Recognition of a gamma-butyrobetaine hydroxylase-like domain by a minibinder

An asparagine on a strand of the target meets four binder side chains at once: a tyrosine, a glutamine, an aspartate and an isoleucine. The surrounding site mixes aliphatic residues with lysines and arginines. The target is a gamma-butyrobetaine hydroxylase-like N-terminal domain-containing protein, and its partner is a 68-residue minibinder. All structures and effects on binding described here are computed, not measured.

Target sequence: MLSNDLASAGVSAMPSPPKLRQLERRETDMVLRWKDDSEHTLTYVEMRYWCPCANCKPRREVASRAKALRDEIDRLRNEKPKAENVGGYGIRFTFNSGCNSGIWSTDRLHAIATGSPEPDSL

Starting binder: SEAELIALLREILKQAGPGAADYEDGEVNFDKLSGEQRRIVQYVKDRMSPEAFKRAVQDIAINPYADQ

This is the structural model for those sequences.
Amino acid sequence: MLSNDLASAGVSAMPSPPKLRQLERRETDMVLRWKDDSEHTLTYVEMRYWCPCANCKPRREVASRAKALRDEIDRLRNEKPKAENVGGYGIRFTFNSGCNSGIWSTDRLHAIATGSPEPDSL
Amino acid sequence: SEAELIALLREILKQAGPGAADYEDGEVNFDKLSGEQRRIVQYVKDRMSPEAFKRAVQDIAINPYADQ
Repeated sequence: MLSNDLASAGVSAMPSPPKLRQLERRETDMVLRWKDDSEHTLTYVEMRYWCPCANCKPRREVASRAKALRDEIDRLRNEKPKAENVGGYGIRFTFNSGCNSGIWSTDRLHAIATGSPEPDSL
Repeated sequence: SEAELIALLREILKQAGPGAADYEDGEVNFDKLSGEQRRIVQYVKDRMSPEAFKRAVQDIAINPYADQ
């Protein structure tokens, strides 16, 4: 009987990420406030690296290219990006020094903010 | 005009503070509003399509201070 497999049930029933309530852009990072009352911060450097756009994603897939991307971002001024709601399904962040075509799901924001090991699966 | 309605909504939700607007559901948390704030939000909601109102709430939730 599988009904008492609580450790397995806990692993197999990983909670869905919470729904996004609000974000507040500060000078070097943003605050993400979630409906479960949790709050996380996310630096613009890390957001720029994890941009989901077609130019950035392939660069993360090969270790040497990912290192070059990190080095490139470290040389840029990662100022406060614009945030724009896109069709009610994602948020576009526009960085003044680079990428502006990435549309972020709220699940991806949560994954990056919490250090998930596979953010590109989102 | 719709722009005036959105500006009014933004001011009310700013006054009510964090938690008054929910991005993901595009909803206003009426529990966070005073009675007068609820009346004003309902006035705006009644004068916009459901889709336009939801989008306005979402826009406010990701840029609550109308800055870039």

The asparagine is target Asn85. The binder approaches it with a loop around Tyr23 and with its third helix, which carries Ile62 and leads into a tail. Every mutation is in the binder, and each mutant is built from and compared with the reference, the best design so far.

1. With lysine in place of Glu24 and glutamate in place of Gln68, the binder is predicted to bind less readily. Loop position 24 loses hydrogen bonds to target Thr106 and the Leu20 backbone, though its own backbone still pairs with Leu20. Binder Asp25 loses its salt bridge to target Lys19, and the last tail residue releases target Arg25. Repulsion between the new lysine and target Lys19 and Lys35 may contribute.

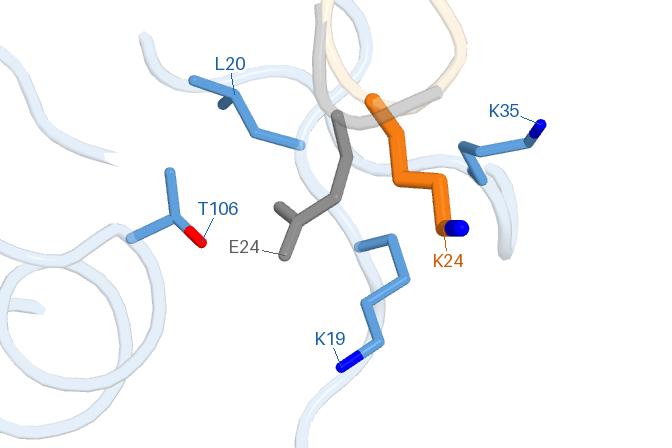
Lysine (orange) in place of binder Glu24 (gray), with target Lys19, Leu20, Lys35 and Thr106 (blue). Each close-up shows one of several predicted models, with close polar atoms joined by dashes; a bond that most other predictions lack is treated as absent in the text.

2. Leucine in place of Asp22 with tyrosine in place of Ile62 merits a look, because it greatly impairs predicted binding. No reliable bound arrangement emerges. In the reference, Asp22 forms salt bridges with target Arg21 and Lys35, while Ile62 nestles among target Leu23, Ala83, Glu84, Asn85 and Ile91. Lost charge pairing or an oversized ring could be responsible.

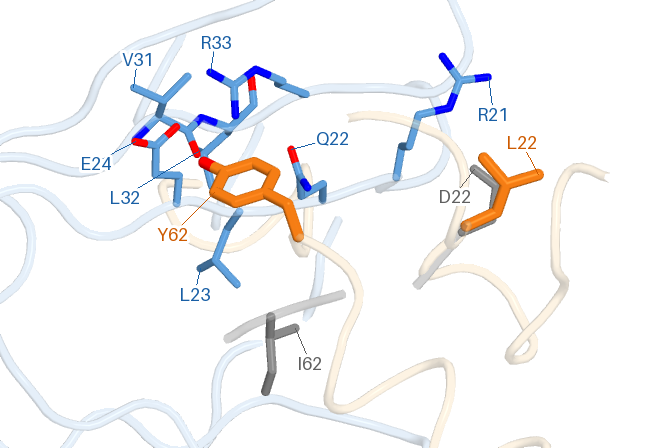
Leucine and tyrosine in place of binder Asp22 and Ile62, overlaid on the reference pose near target Arg21, Gln22 and Leu23.

3. Glutamate in place of Gly19 and leucine in place of Pro64: essentially no effect on modelled binding. Glu19 lies against target Arg21 but near the like charge of target Asp37. In the tail, position 64 leaves target Gln22, and salt bridges to target Arg25 and Lys80 give way to backbone hydrogen bonds. Gains and losses may cancel, and the reference stands.

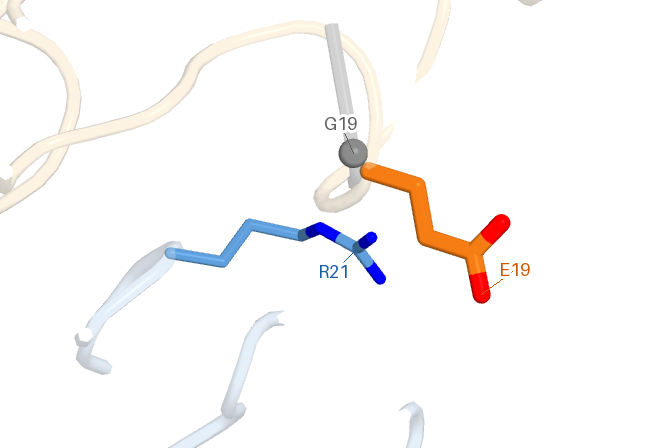
Glutamate in place of binder Gly19, with target Arg21.

4. Given valine in place of Ile62 and tyrosine in place of Pro64, the binder is expected to bind less readily. Valine, one carbon smaller, keeps target Ala83 and Ile91 but no longer reaches Leu23, Glu84 or Asn85. Tyrosine meets target Gln22 as proline does. Thinner packing is a plausible cause, although binder Asp67 also loses its salt bridge to target Lys80.

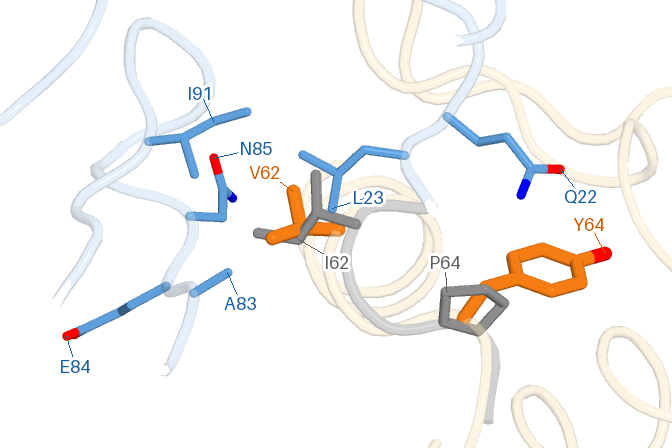
Valine and tyrosine in place of binder Ile62 and Pro64, with target Gln22, Leu23, Ala83 and Ile91.

5. Aspartate in place of both Ala21 and Glu24 deserves attention, because it improves predicted binding. Where alanine only grazes target Arg21, Asp21 rests against it and hydrogen-bonds to target Gln22. Asp24 preserves the glutamate's hydrogen bonds and adds contact with target Leu20. These gains apparently outweigh a lost salt bridge between binder Asp22 and target Arg21. This mutant becomes the reference.

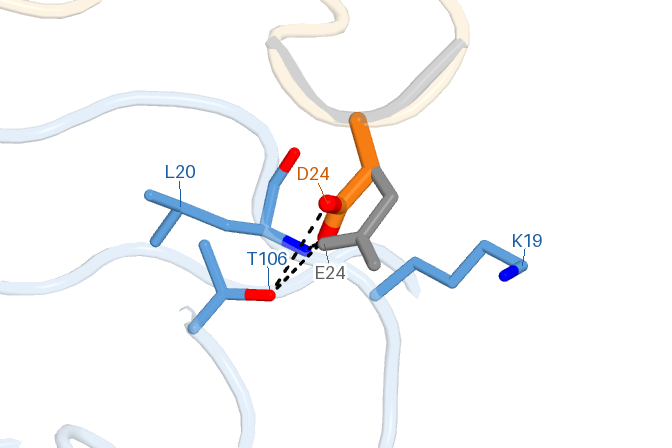
Aspartate in place of binder Glu24, with target Lys19, Leu20 and Thr106.

6. Phenylalanine in place of Tyr23 and asparagine in place of Asp59: strongly unfavorable for computed binding. The ring retains its packing but, lacking a hydroxyl, loses its hydrogen bond to target Asn85. Binder Asp21 slips off target Arg21. Helix position 59 only brushes Asn85 before and after, so the contacts hardly explain so large a loss.

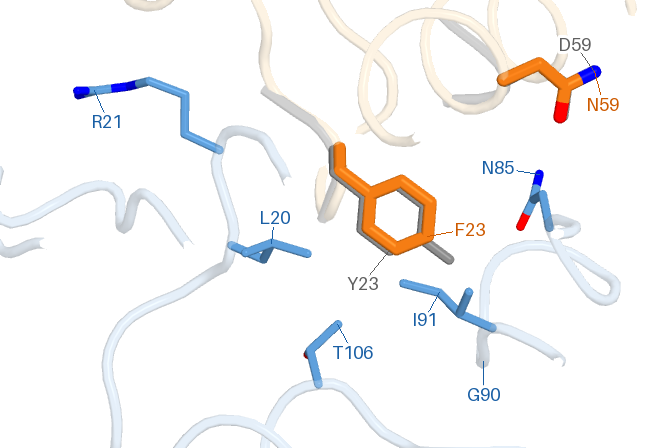
Phenylalanine and asparagine in place of binder Tyr23 and Asp59, with target Leu20, Asn85 and Ile91.

7. With leucine in place of Asp24 and asparagine in place of Ala61, the binder is predicted to bind far less readily, and its placement becomes uncertain. Leucine cannot reproduce the aspartate's side-chain hydrogen bonds. Asparagine adds bulk where the helix backbone bonds to that of target Leu23. Their effects cannot be separated here.

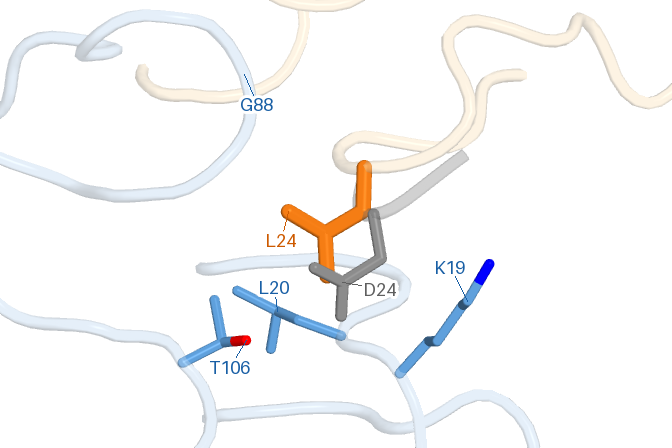
Leucine in place of binder Asp24, with target Lys19, Leu20 and Thr106.

8. Phenylalanine in place of Tyr23 with glutamate in place of Asp24 is worth examining, because it leaves predicted binding about the same. The ring again loses its hydrogen bond to target Asn85, but adds contact with target Gly88, while glutamate reproduces the aspartate's contacts. The hydroxyl seems dispensable here, which casts suspicion on Asn59 in mutant 6. Neither mutation is kept.

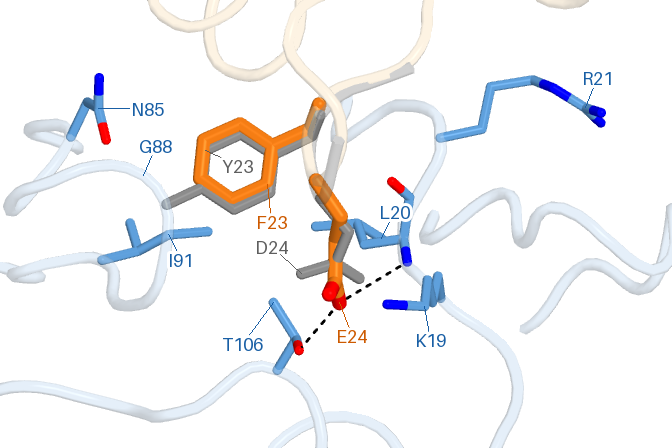
Phenylalanine and glutamate in place of binder Tyr23 and Asp24, with target Leu20, Asn85, Gly88 and Thr106.

9. Glutamate in place of Asp24 and asparagine in place of Tyr65: favorable for modelled binding. Position 24 keeps its hydrogen bonds but sheds its packing against target Leu20. In the tail, tyrosine leans on the target's own Glu24, which the smaller asparagine scarcely reaches. The contacts leave the gain unexplained. Both mutations enter the reference.

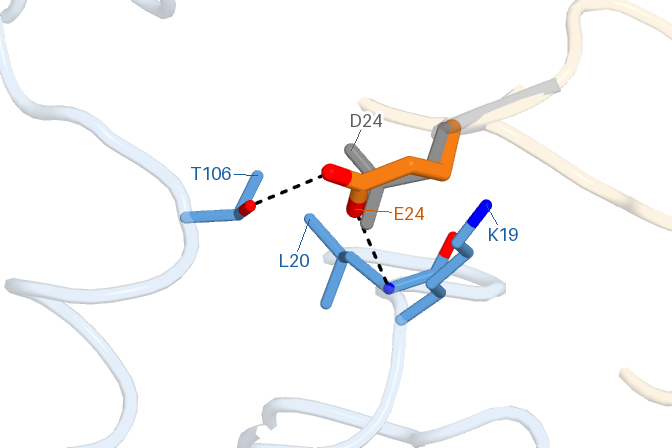
Glutamate in place of binder Asp24, with target Lys19, Leu20 and Thr106.

10. Carrying proline in place of Asn65 and asparagine in place of Gln68, the binder is expected to bind far less readily. Only glancing contacts disappear, with target Glu24, Arg25 and Lys80. Proline restricts the backbone and removes an amide hydrogen, so the cost may lie in the tail's shape.

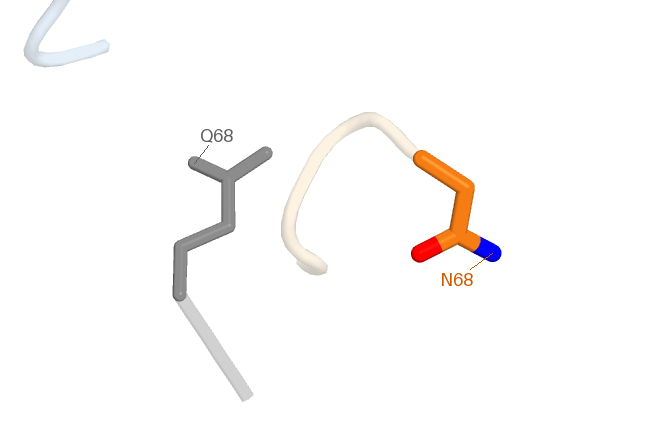
Asparagine in place of binder Gln68, with the old binder overlaid on the new pose and no target residue close enough to draw.

11. Arginine in place of Gly19 with tryptophan in place of Glu24 merits a look, because it improves predicted binding. Glycine only skims target Arg21, whereas arginine reaches target Asp37 to form a salt bridge. Tryptophan keeps the packing against target Lys19 and backbone pairing with Leu20, but gives up the acid's hydrogen bonds; binder Tyr23 also loses its backbone bond to Leu20. The new charge pair and the broad indole surface may both compensate. This mutant becomes the reference.

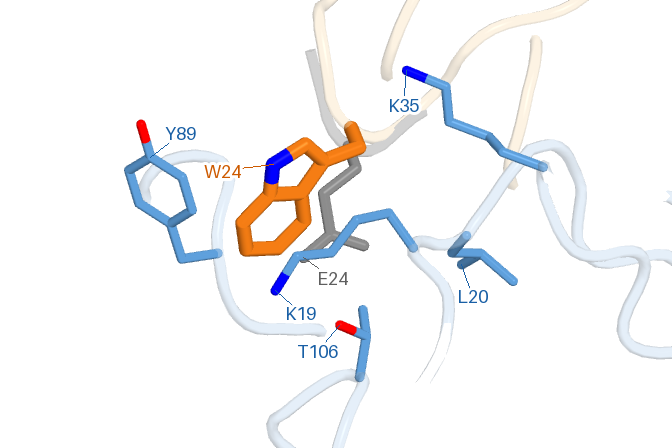
Tryptophan in place of binder Glu24, with target Lys19, Leu20, Lys35, Tyr89 and Thr106.

12. Asparagine in place of Asp21 and phenylalanine in place of Tyr23: no appreciable effect on computed binding. Hydrogen bonds to target Gln22 and Asn85 vanish, yet both residues keep their packing, and the ring adds target Gly88. Shape may matter more here than these two bonds. The reference is unchanged.

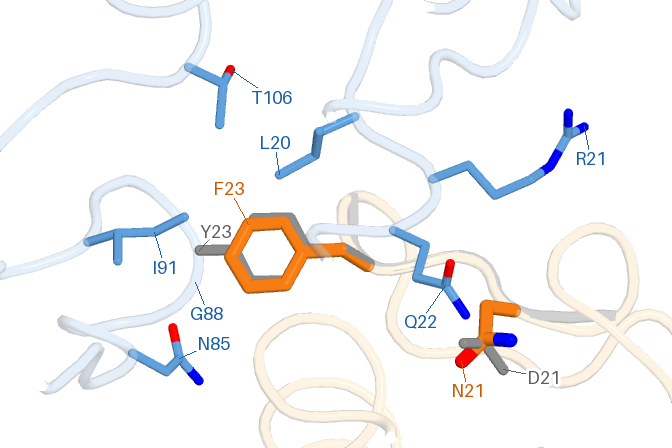
Asparagine and phenylalanine in place of binder Asp21 and Tyr23, with target Arg21, Gln22, Asn85 and Gly88.

13. With glycine in place of Asp22 and tyrosine in place of Asp67, the binder is predicted to bind far less readily. The complex cannot be modelled reliably. The two acids pair with target Lys35 and Arg25, respectively, in the reference, so removing both plausibly loosens loop and tail together.

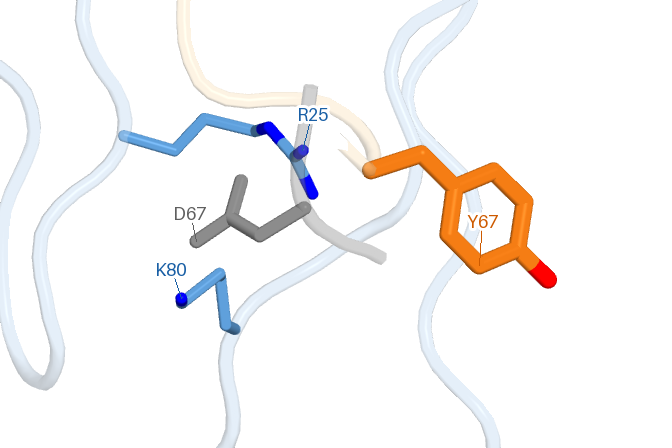
Tyrosine in place of binder Asp67, overlaid on the reference pose with target Arg25 and Lys80.

14. Serine in place of Asp21 with arginine in place of Tyr23 deserves attention, because it severely impairs predicted binding. Arginine hydrogen-bonds to target Asn85 and the Gly90 backbone, but lacks the ring's packing against Asn85 and Thr106. Serine loses target Gln22 and hardly meets Arg21. An extra polar bond seems a poor exchange for close fit at two positions.

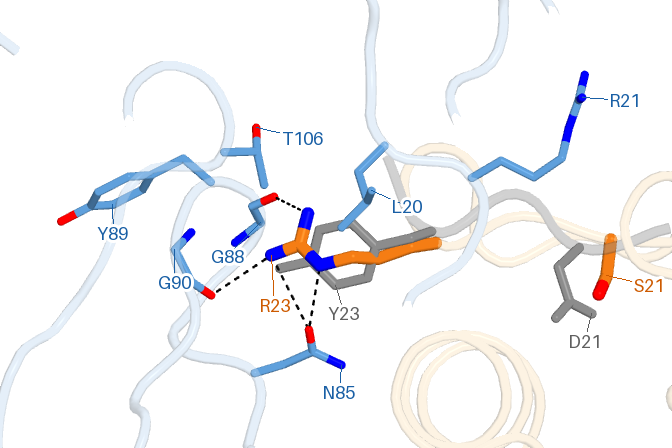
Serine and arginine in place of binder Asp21 and Tyr23, with target Arg21, Asn85, Gly90 and Thr106.

15. Serine in place of Asp21 and isoleucine in place of Asn63: strongly unfavorable for modelled binding. Serine retains only faint contact with target Arg21 and Gln22, and the nonpolar isoleucine cannot accept asparagine's hydrogen bond from target Arg25. Binder Pro64 also lifts away from target Gln22 and Glu24. Either mutation could carry the cost.

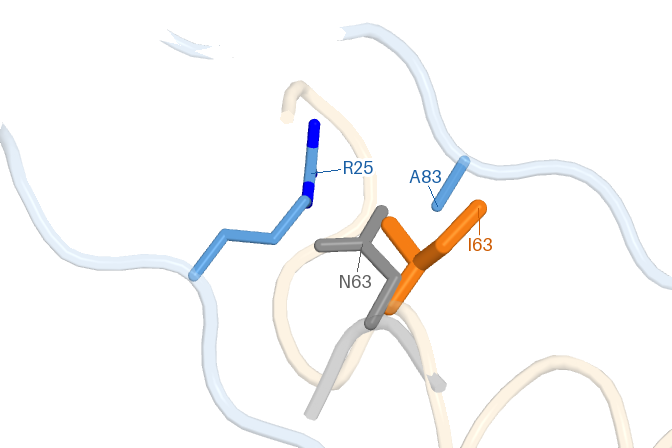
Isoleucine in place of binder Asn63, with target Arg25 and Ala83.

16. Given glutamate in place of Asp25 and asparagine in place of Ala61, the binder is expected to bind far less readily. Glu25 preserves the salt bridge to target Lys35, but position 61 loses its backbone bond to target Leu23, and loop contacts with target Arg21, Gln22 and Arg33 fall away. Taken with mutant 7, this suggests that asparagine hinders the close approach of the backbones.

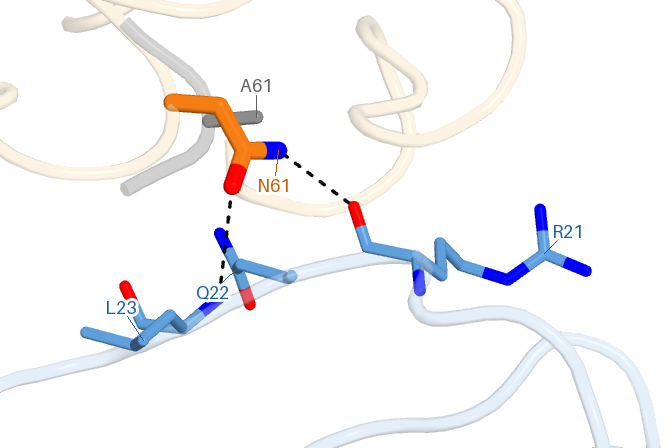
Asparagine in place of binder Ala61, with target Arg21, Gln22 and Leu23.

17. Alanine in place of Pro18 with valine in place of Asn65 is worth examining, because it greatly impairs predicted binding. Position 18 trades packing against target Arg33 for a backbone hydrogen bond to target Arg21. Valine forfeits the hydrogen bond that Asn65 makes to target Glu24 in the current reference. Binder Asp21 and Tyr23 also lose some packing, perhaps because proline helps shape their loop.

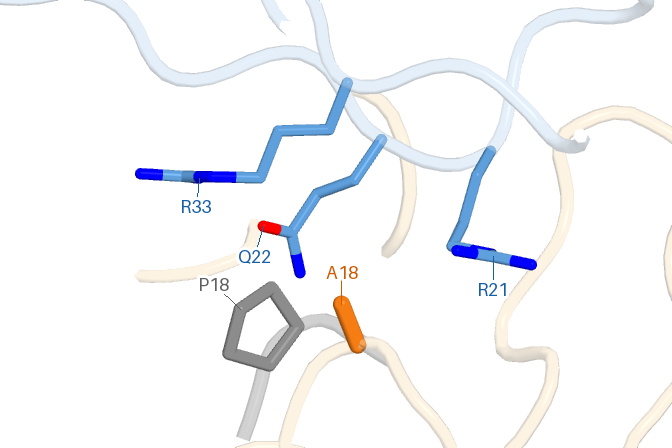
Alanine in place of binder Pro18, with target Arg21, Gln22 and Arg33.

18. Glutamine in place of Asp21 and aspartate in place of Ile62: strongly unfavorable for computed binding, with no dependable structure for the complex. A carboxylate would be costly to strip of water beside target Leu23 and Ile91, where isoleucine fits. The longer glutamine may also disturb the contact with target Arg21 and Gln22.

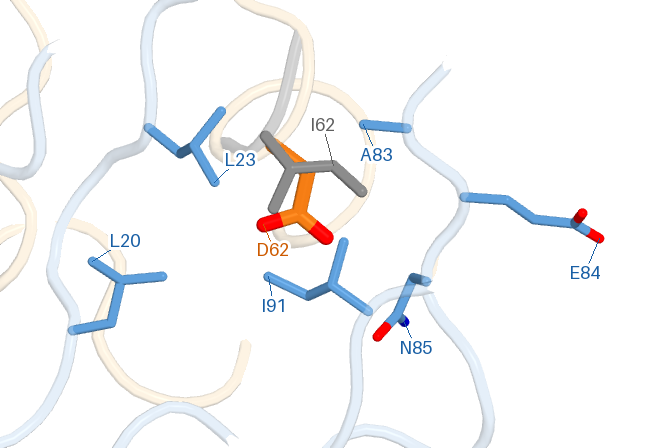
Aspartate in place of binder Ile62, overlaid on the reference pose with target Leu23, Ala83 and Ile91.

19. With phenylalanine in place of Tyr23 and glutamate in place of Trp24, the binder is predicted to bind less readily. Hydrogen bonds to target Thr106 and Leu20 return, as does the salt bridge from binder Asp25 to target Lys19. The ring's bond to target Asn85 is lost, along with binder Asp21's packing against target Gln22. Since mutants 8 and 12 tolerate phenylalanine, losing the indole is the likelier cause.

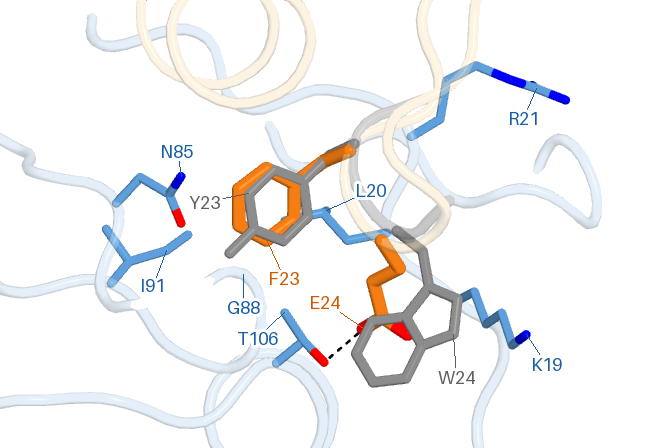
Phenylalanine and glutamate in place of binder Tyr23 and Trp24, with target Lys19, Leu20, Asn85 and Thr106.

The best design is mutant 11, which is predicted to bind far better than the starting binder. It carries forward Arg19, Asp21, Trp24 and Asn65.

Final binder: SEAELIALLREILKQAGPRADDYWDGEVNFDKLSGEQRRIVQYVKDRMSPEAFKRAVQDIAINPNADQ

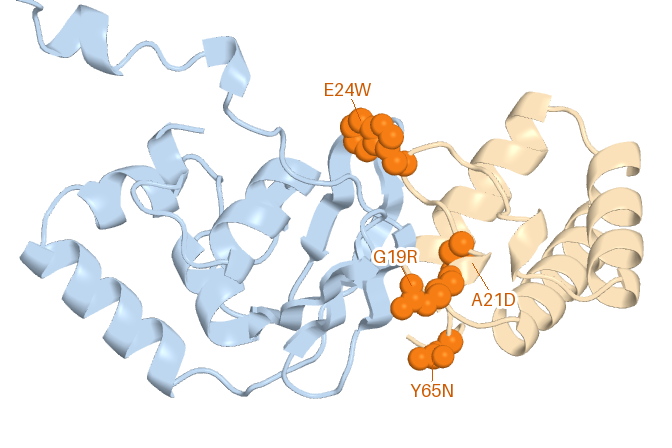
The final complex, with the target pale blue, the binder pale orange and side chains that differ from the start as orange spheres.

Because the mutations come in pairs, the preferences of single positions remain inferences. At the center, the predictions favor an aromatic ring at binder position 23, against target Leu20, Asn85, Ile91 and Thr106, and isoleucine at 62, against target Leu23, Ala83 and Ile91. Alanine at 61 suits backbone pairing with target Leu23. Aspartate or the similarly shaped asparagine at 21 fits target Arg21 and Gln22, and tryptophan at 24 lies against target Lys19.

Around this center, the predictions favor complementary charges: arginine at 19 for target Asp37, acids at 22 and 25 for target Lys35, and aspartate at 67 for target Arg25. They also favor retaining binder Pro18, Asp59, Asn63 and Asn65. The changes to avoid, on the same computed evidence, are a positive charge at 23 or 24, serine at 21, asparagine at 61, nonpolar replacements at 63 or 65, and a smaller, bulkier or charged side chain at 62.